# Substitutions in a minibinder against a Bastillevirus tRNA methyltransferase

The target was the tRNA (cytosine34-2-O-)-methyltransferase of Bastillevirus, or possibly one domain of it.

Target sequence: MAGRDEIKNLTWQEAKEYMRRGKIVRHDSWSGYQNLWIMTGSEIAKQFSWGFGEMVGEPYIQDTYVYQDKKNRIHFGKKPPKSLRKDNDWIVCGTWTDKR

The starting design was an 80-residue minibinder: NSIEVSWKLRTLSGELEEITVIVDTTGDPRKVKAWLERVRAEIRELMKEHNGRFSQKELAEIRRLIRQRAREHGVRLLDQ

Predicted starting complex, target first:
Amino acid sequence: MAGRDEIKNLTWQEAKEYMRRGKIVRHDSWSGYQNLWIMTGSEIAKQFSWGFGEMVGEPYIQDTYVYQDKKNRIHFGKKPPKSLRKDNDWIVCGTWTDKR
Amino acid sequence: NSIEVSWKLRTLSGELEEITVIVDTTGDPRKVKAWLERVRAEIRELMKEHNGRFSQKELAEIRRLIRQRAREHGVRLLDQ
């Protein structure tokens, strides 16, 4: 994403809404490799080749925060620290899927 | 590093009750898959046996089953 079209100065609540719509966000304090998004349960199941979740009694996966750290490691279920969630320094920096 | 996995099961009144566990994802995803397949198969059999509806006692047994099979498959579950 080019910087001239960046959506920035978002609150945490606004950033979450963009992530629910399939966008990738970062905090202004992070390097360009640290990203955060929401992956749907069905997309997580697909990534692990788990083929279930359509019927009563079958397991299904909840939507999950996904964080890429500065060493490109992927972390599921990690919310940013509370201090970062209280400011307005969030930036939309990409799109990870359009199936939202 | 975790995901939440849930099951929706019918109570005797026909209402849906949700059972949720938090699964550690740092391990081998093939073990998680095997566990989920085993639990799905056992719940399917229990649904046939109980005509698709469970008492609270039976739901408690299913919660224990889910956790016992996780241990047997080397799947770590996290407490909240």

The site centred on a target stretch from F48 to Q62, mostly loop and rich in aromatic residues, together with a strand carrying F76. The binder's first strand formed backbone hydrogen bonds with target G57, Y60, Q62 and F76, while its first helix lay against target F48, W50, F52 and P59.

All structures and binding outcomes here were computed predictions, not measurements. Each variant was made from the incumbent, the best design so far, and substitutions always refer to the binder.

1. S2T/M47I on the target: a probable wash in predicted binding. Threonine kept the backbone hydrogen bond to target F76 and added one to G77. However, isoleucine gave up methionine's contact with target V56, and binder P29 lost its hydrogen bond to target W50. Gains and losses may have cancelled, and the starting design stayed.

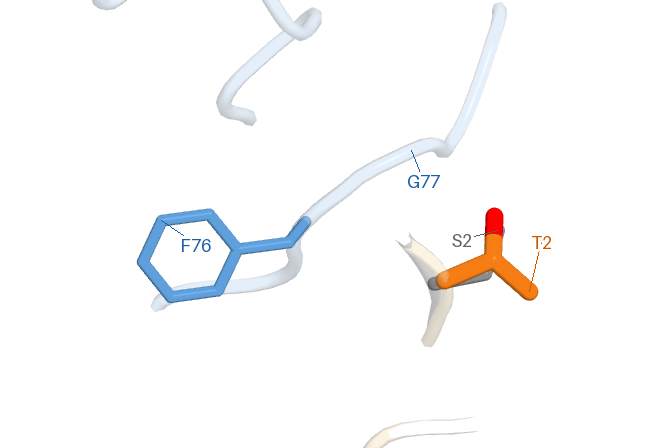
S2T beside target F76 and G77, with the old side chain gray, the new one orange and target residues blue. Throughout, dashed lines are the polar contacts of just the one model drawn; the text follows the consensus of the predictions, so the two can differ.

2. Predicted binding verdict, S2A/E18L in the binder: worsened. Alanine made the same backbone bonds that threonine had, which cast suspicion on E18L in the second strand. Leucine still touched target Y60 but could not replace glutamate's hydrogen bond to it. Neither substitution was kept.

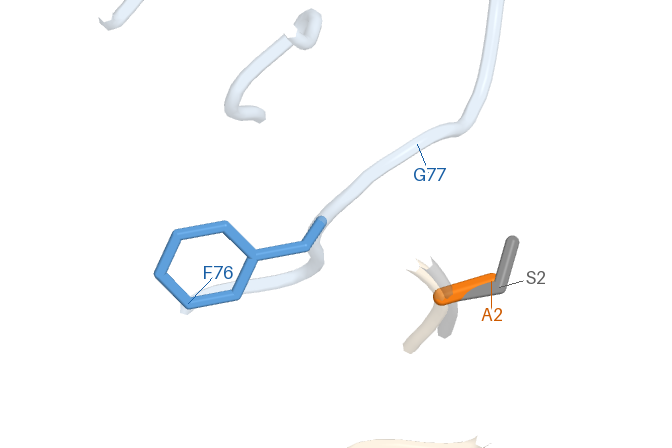
S2A beside target F76 and G77.

3. N1F/L36F in the binder, compared with the incumbent, produced looser predicted binding. Binder N1 had touched target H75 and hydrogen-bonded to the F76 backbone, while binder L36, in the first helix, had rested against target W50, F52 and P59. The variant could not be placed reliably, so its contacts offered no explanation.

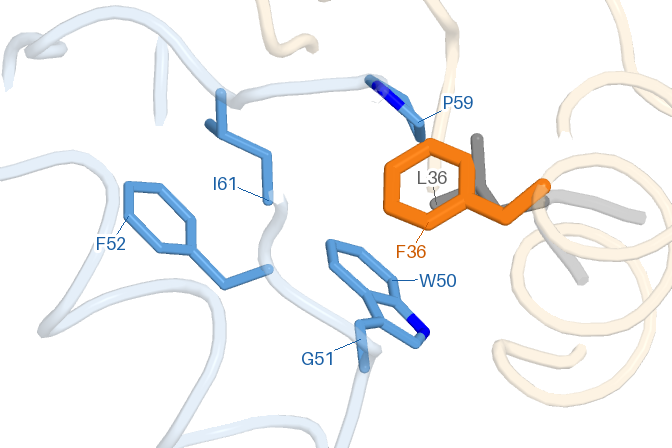
L36F with target W50, G51, F52, P59 and I61.

4. E4D/I43V on the target: probably no change in modelled binding. Both side chains became shorter without changing character. Aspartate in the first strand preserved the backbone pairing and packing with target Q62, and valine in the helix still reached target G57.

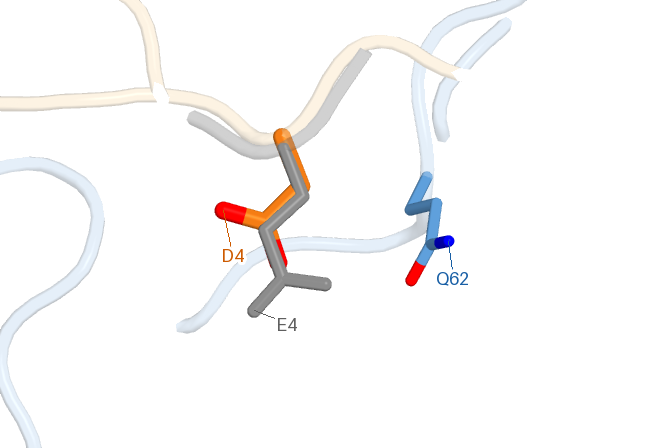
E4D next to target Q62.

5. Computed binding verdict, S6I/R40T in the binder: worsened. Isoleucine in the first strand removed serine's hydrogen bond to target Q62, and binder E18 lost its bond to target Y60. In the helix, threonine no longer reached target F52. A new salt bridge from binder R44 to target E58 apparently did not compensate, though either substitution could have caused the decline.

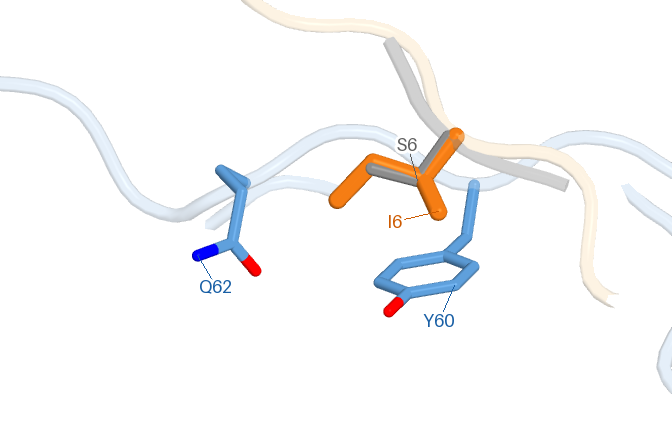
S6I with target Y60 and Q62.

6. K8L/E37Q in the binder, set against the incumbent, gave equivalent predicted binding. Leucine retained the backbone bond to target G57 and the packing against Y60, suggesting that lysine's charge was dispensable there. Helix position 37 lost only a glancing contact with target F52. Binder R44 again paired with target E58, without evident benefit.

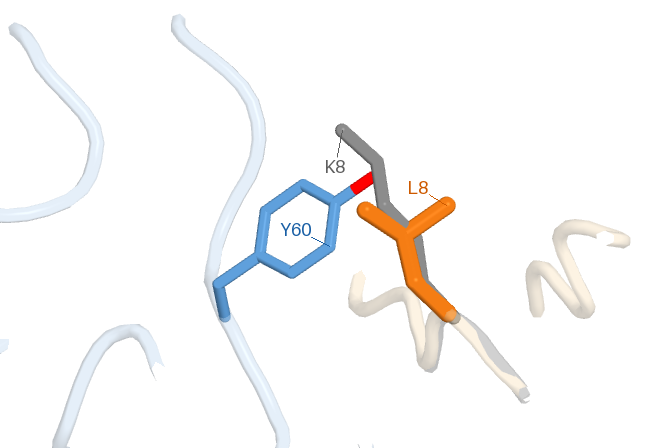
K8L beside target Y60.

7. L9V/L16E on the target: a probable wash, by prediction. Binder position 9 stayed at the fringe of the interface, and glutamate at 16 only grazed target V56, where leucine had packed. Binder R40 also lost contact with target F52. Neither lost contact seemed essential.

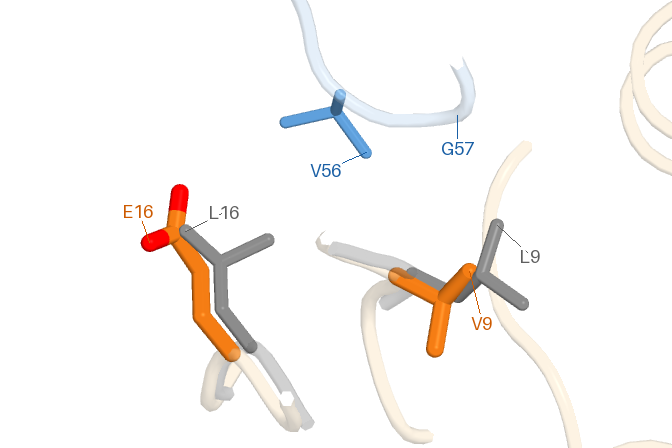
L9V/L16E near target V56 and G57.

8. Predicted binding verdict, T25I in the binder: improved. Threonine in this loop had made no lasting contact, whereas isoleucine settled against target F48 and F76. As the only substitution, it earned the credit, probably because a larger, wholly nonpolar side chain could cover those aromatic rings. This variant became the incumbent.

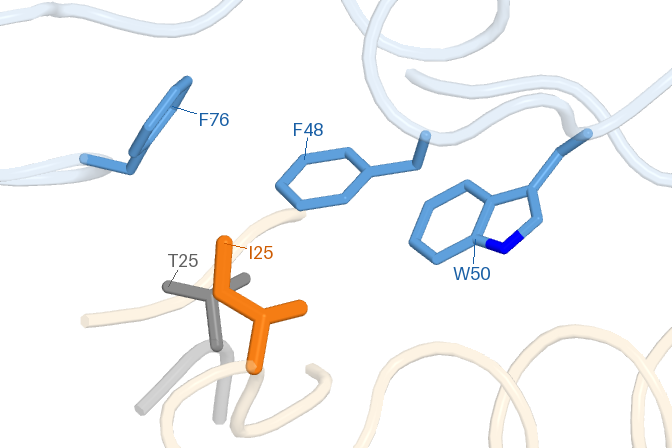
T25I with target F48, W50 and F76.

9. I3K/E4Q in the binder, compared with the new incumbent, produced far looser predicted binding. No dependable arrangement of the complex emerged. Binder I3 had nestled among target W50, I61 and F76, so forcing a charge into that hydrophobic cluster was the likelier cause, although E4Q, facing target Q62, was not tested alone.

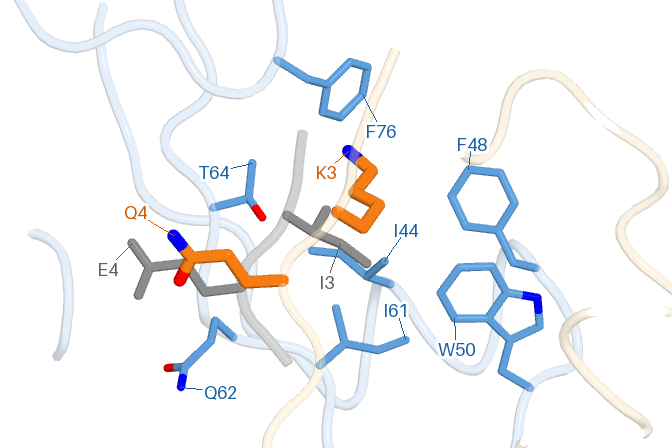
I3K/E4Q with target residues including W50, I61, Q62 and F76.

10. R10L/P29M on the target: probably no difference in computed binding. Binder position 10 still only brushed target V56. Methionine at helix position 29 kept contact with target F48 and traded a backbone hydrogen bond to W50 for packing. Elsewhere, binder M47 gained contact with target V56 as binder I25 lost target F48, perhaps an even exchange.

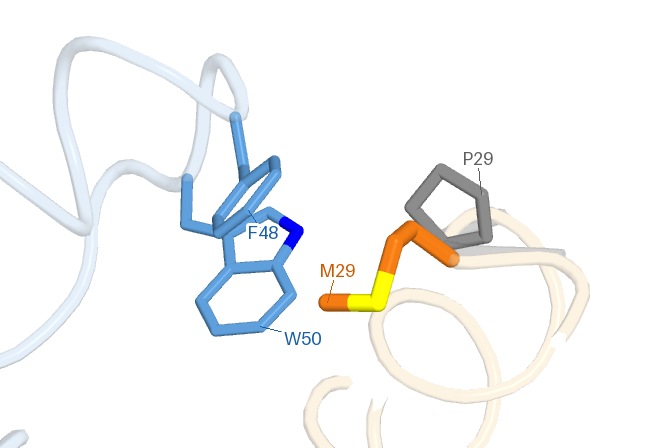
P29M beside target F48 and W50.

11. Modelled binding verdict, E4H/R76K in the binder: steady. Histidine met target Q62 just as glutamate had, consistent with a backbone pairing that many side chains can support. Binder position 76, in a loop, made no sustained target contact with either side chain.

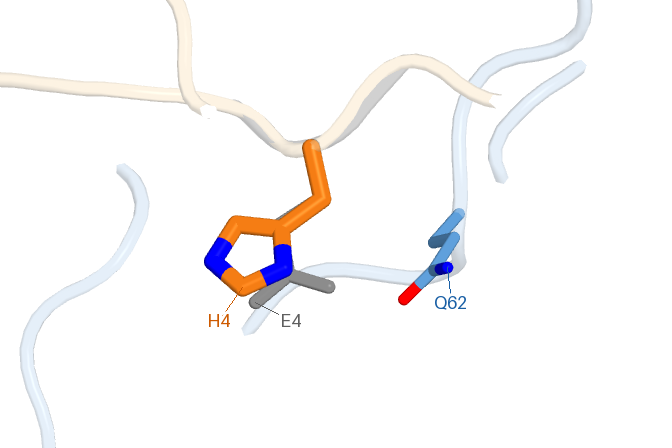
E4H next to target Q62.

12. L9M/L36F in the binder matched the incumbent in predicted binding. Methionine remained marginal near target G57. Phenylalanine held target W50 and F52 but lost P59, and binder E37 slipped away from target F52. This tolerance of L36F pointed toward N1F as the problem in variant 3, though the backgrounds differed.

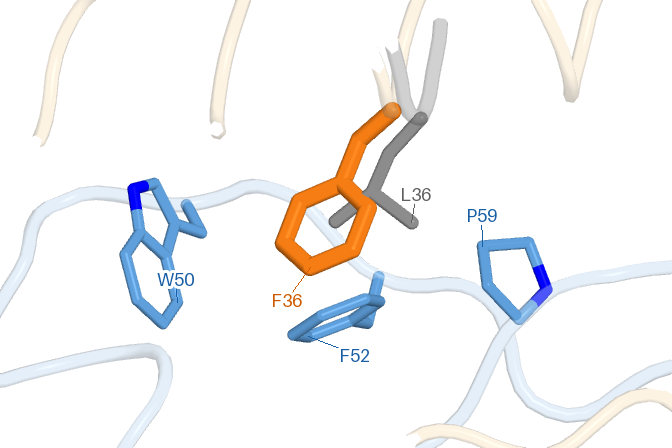
L36F with target W50, F52 and P59.

13. N1W/L16F on the target: a large predicted impairment. Tryptophan lay against target F48 and F76 but gave up asparagine's hydrogen bond to the F76 backbone. Binder S2 and I25 also lost their holds on target F76, and binder P29 its bond to target W50. Binder F16 and M47 gained packing on target V56, so the likelier culprit was a bulky N-terminal ring displacing its neighbours.

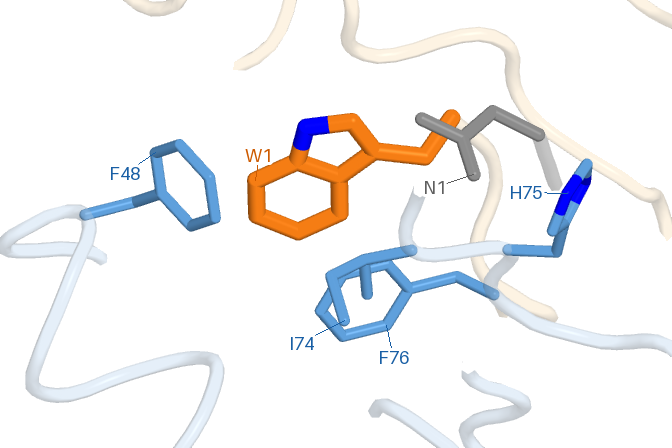
N1W with target F48, I74, H75 and F76.

14. Predicted binding verdict, E4S/E37K in the binder: steady. Serine maintained the contacts with target Q62, and lysine leaned on target F52 as glutamate had. The tolerated charge reversal suggested that binder position 37 met the ring through the hydrocarbon part of its side chain.

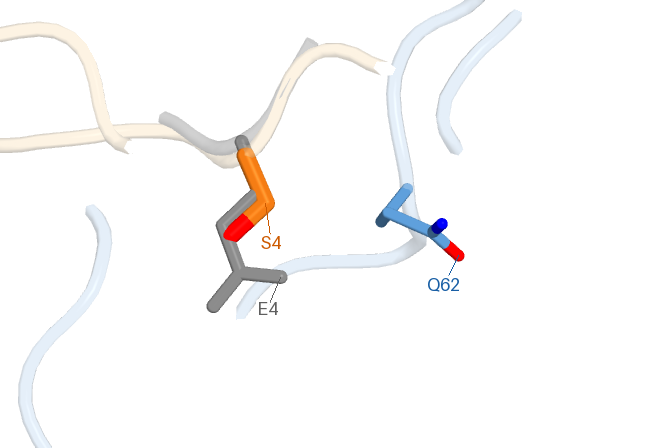
E4S next to target Q62.

15. V5T/R40L in the binder, compared with the incumbent, produced tighter predicted binding. Strand position 5 only skimmed target P59, Y60 and I61, before and after. Leucine in the helix surrendered arginine's salt bridge to target E58 but packed against F52, E58 and P59. A compact hydrophobic side chain may have suited that patch better, though the two effects were not separated. Both substitutions were carried forward.

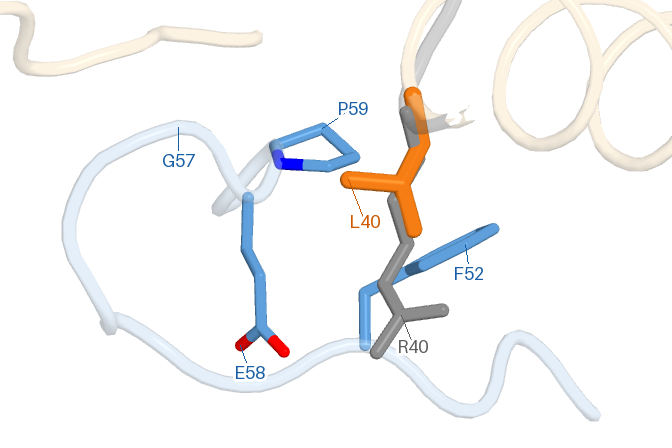
R40L with target F52, G57, E58 and P59.

16. E4K/V32I on the target: a probable improvement in modelled binding. Lysine kept the same contacts with target Q62, and isoleucine in the helix stayed against target W50, so the contacts did not explain the gain. Isoleucine's extra carbon may have covered the ring more fully, or lysine may have suited its surroundings better. Both joined the incumbent.

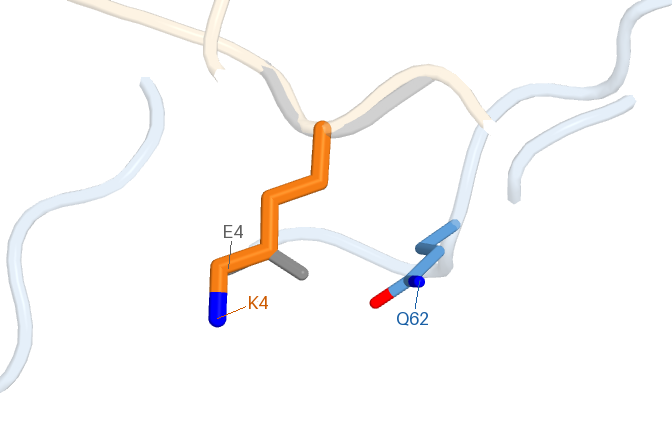
E4K next to target Q62.

17. Computed binding verdict, S6L in the binder: greatly worsened. The backbone bond to target Y60 survived, but leucine could only pack against target Q62, where serine had hydrogen-bonded. Binder E18 lost its bond to target Y60, and binder L40 its contact with target P59. The larger side chain seemed to disrupt a closely fitted polar network.

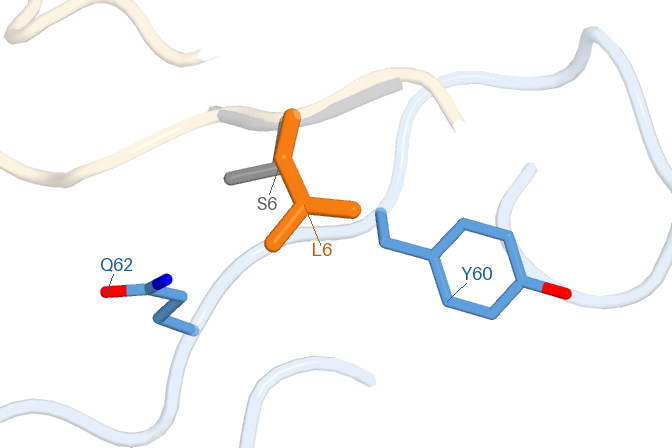
S6L with target Y60 and Q62.

18. S6I in the binder, compared with the incumbent, produced far looser predicted binding. Again the hydrogen bond to target Q62 vanished, along with that between binder E18 and target Y60. Isoleucine was thus harmful without R40T, its partner in variant 5, supporting the inference that this position needed a small polar residue.

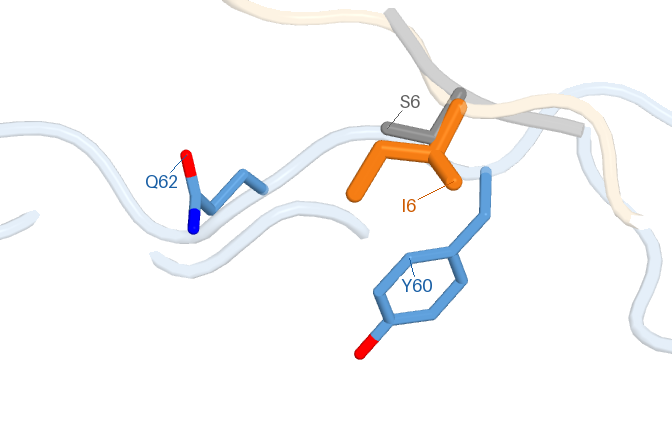
S6I beside target Y60 and Q62.

19. K4N on the target: a probable impairment of predicted binding. Asparagine retained the backbone pairing and packing with target Q62 and even added a hydrogen bond, so the contacts left the decline unexplained. Lysine's length or charge may have helped, and it was retained.

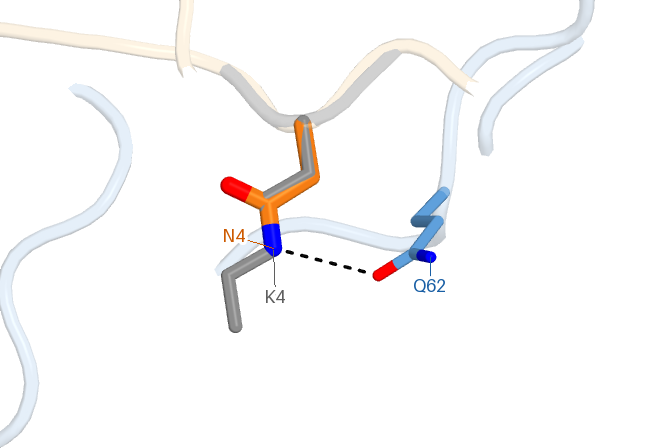
K4N next to target Q62.

The best design overall was variant 16, which carried E4K/V5T/T25I/V32I/R40L. It had a confidently modelled interface and was predicted to bind far better than the start.

Final sequence: NSIKTSWKLRTLSGELEEITVIVDITGDPRKIKAWLERVLAEIRELMKEHNGRFSQKELAEIRRLIRQRAREHGVRLLDQ

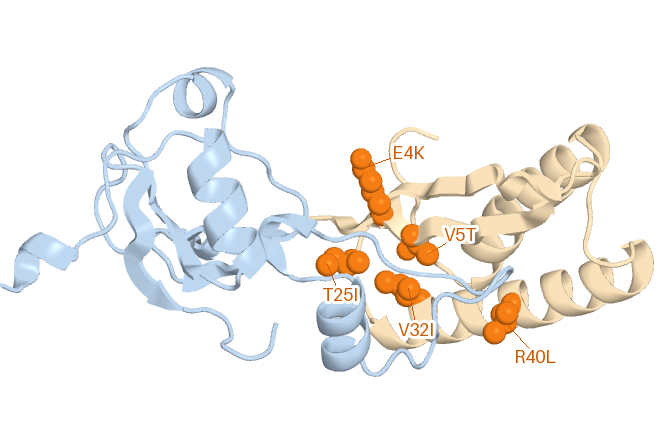
The final complex, with the target pale blue, the binder pale orange and side chains that differ from the start as orange spheres.

The predictions favored a binder whose first strand paired with the target backbone through positions 2, 4, 6 and 8. They favored serine at binder position 6 and glutamate at 18, hydrogen-bonded to target Q62 and Y60 respectively; every variant that lost the latter bond fared worse. Binder position 4 accepted several side chains, with lysine preferred over asparagine.

Around that polar centre, the predictions favored aliphatic side chains against the target's rings: binder I3 among target W50, I61 and F76, and, most clearly, binder I25 against target F48 and F76. In the helix, binder I32 covered target W50 and binder L40 covered target F52 and P59, although each arrived with another substitution, while position 36 accepted leucine or phenylalanine. The predictions argued against bulky hydrophobic residues at binder position 6 and, on the weaker evidence of paired substitutions, against an aromatic ring at 1, a charge at 3 or a nonpolar side chain at 18.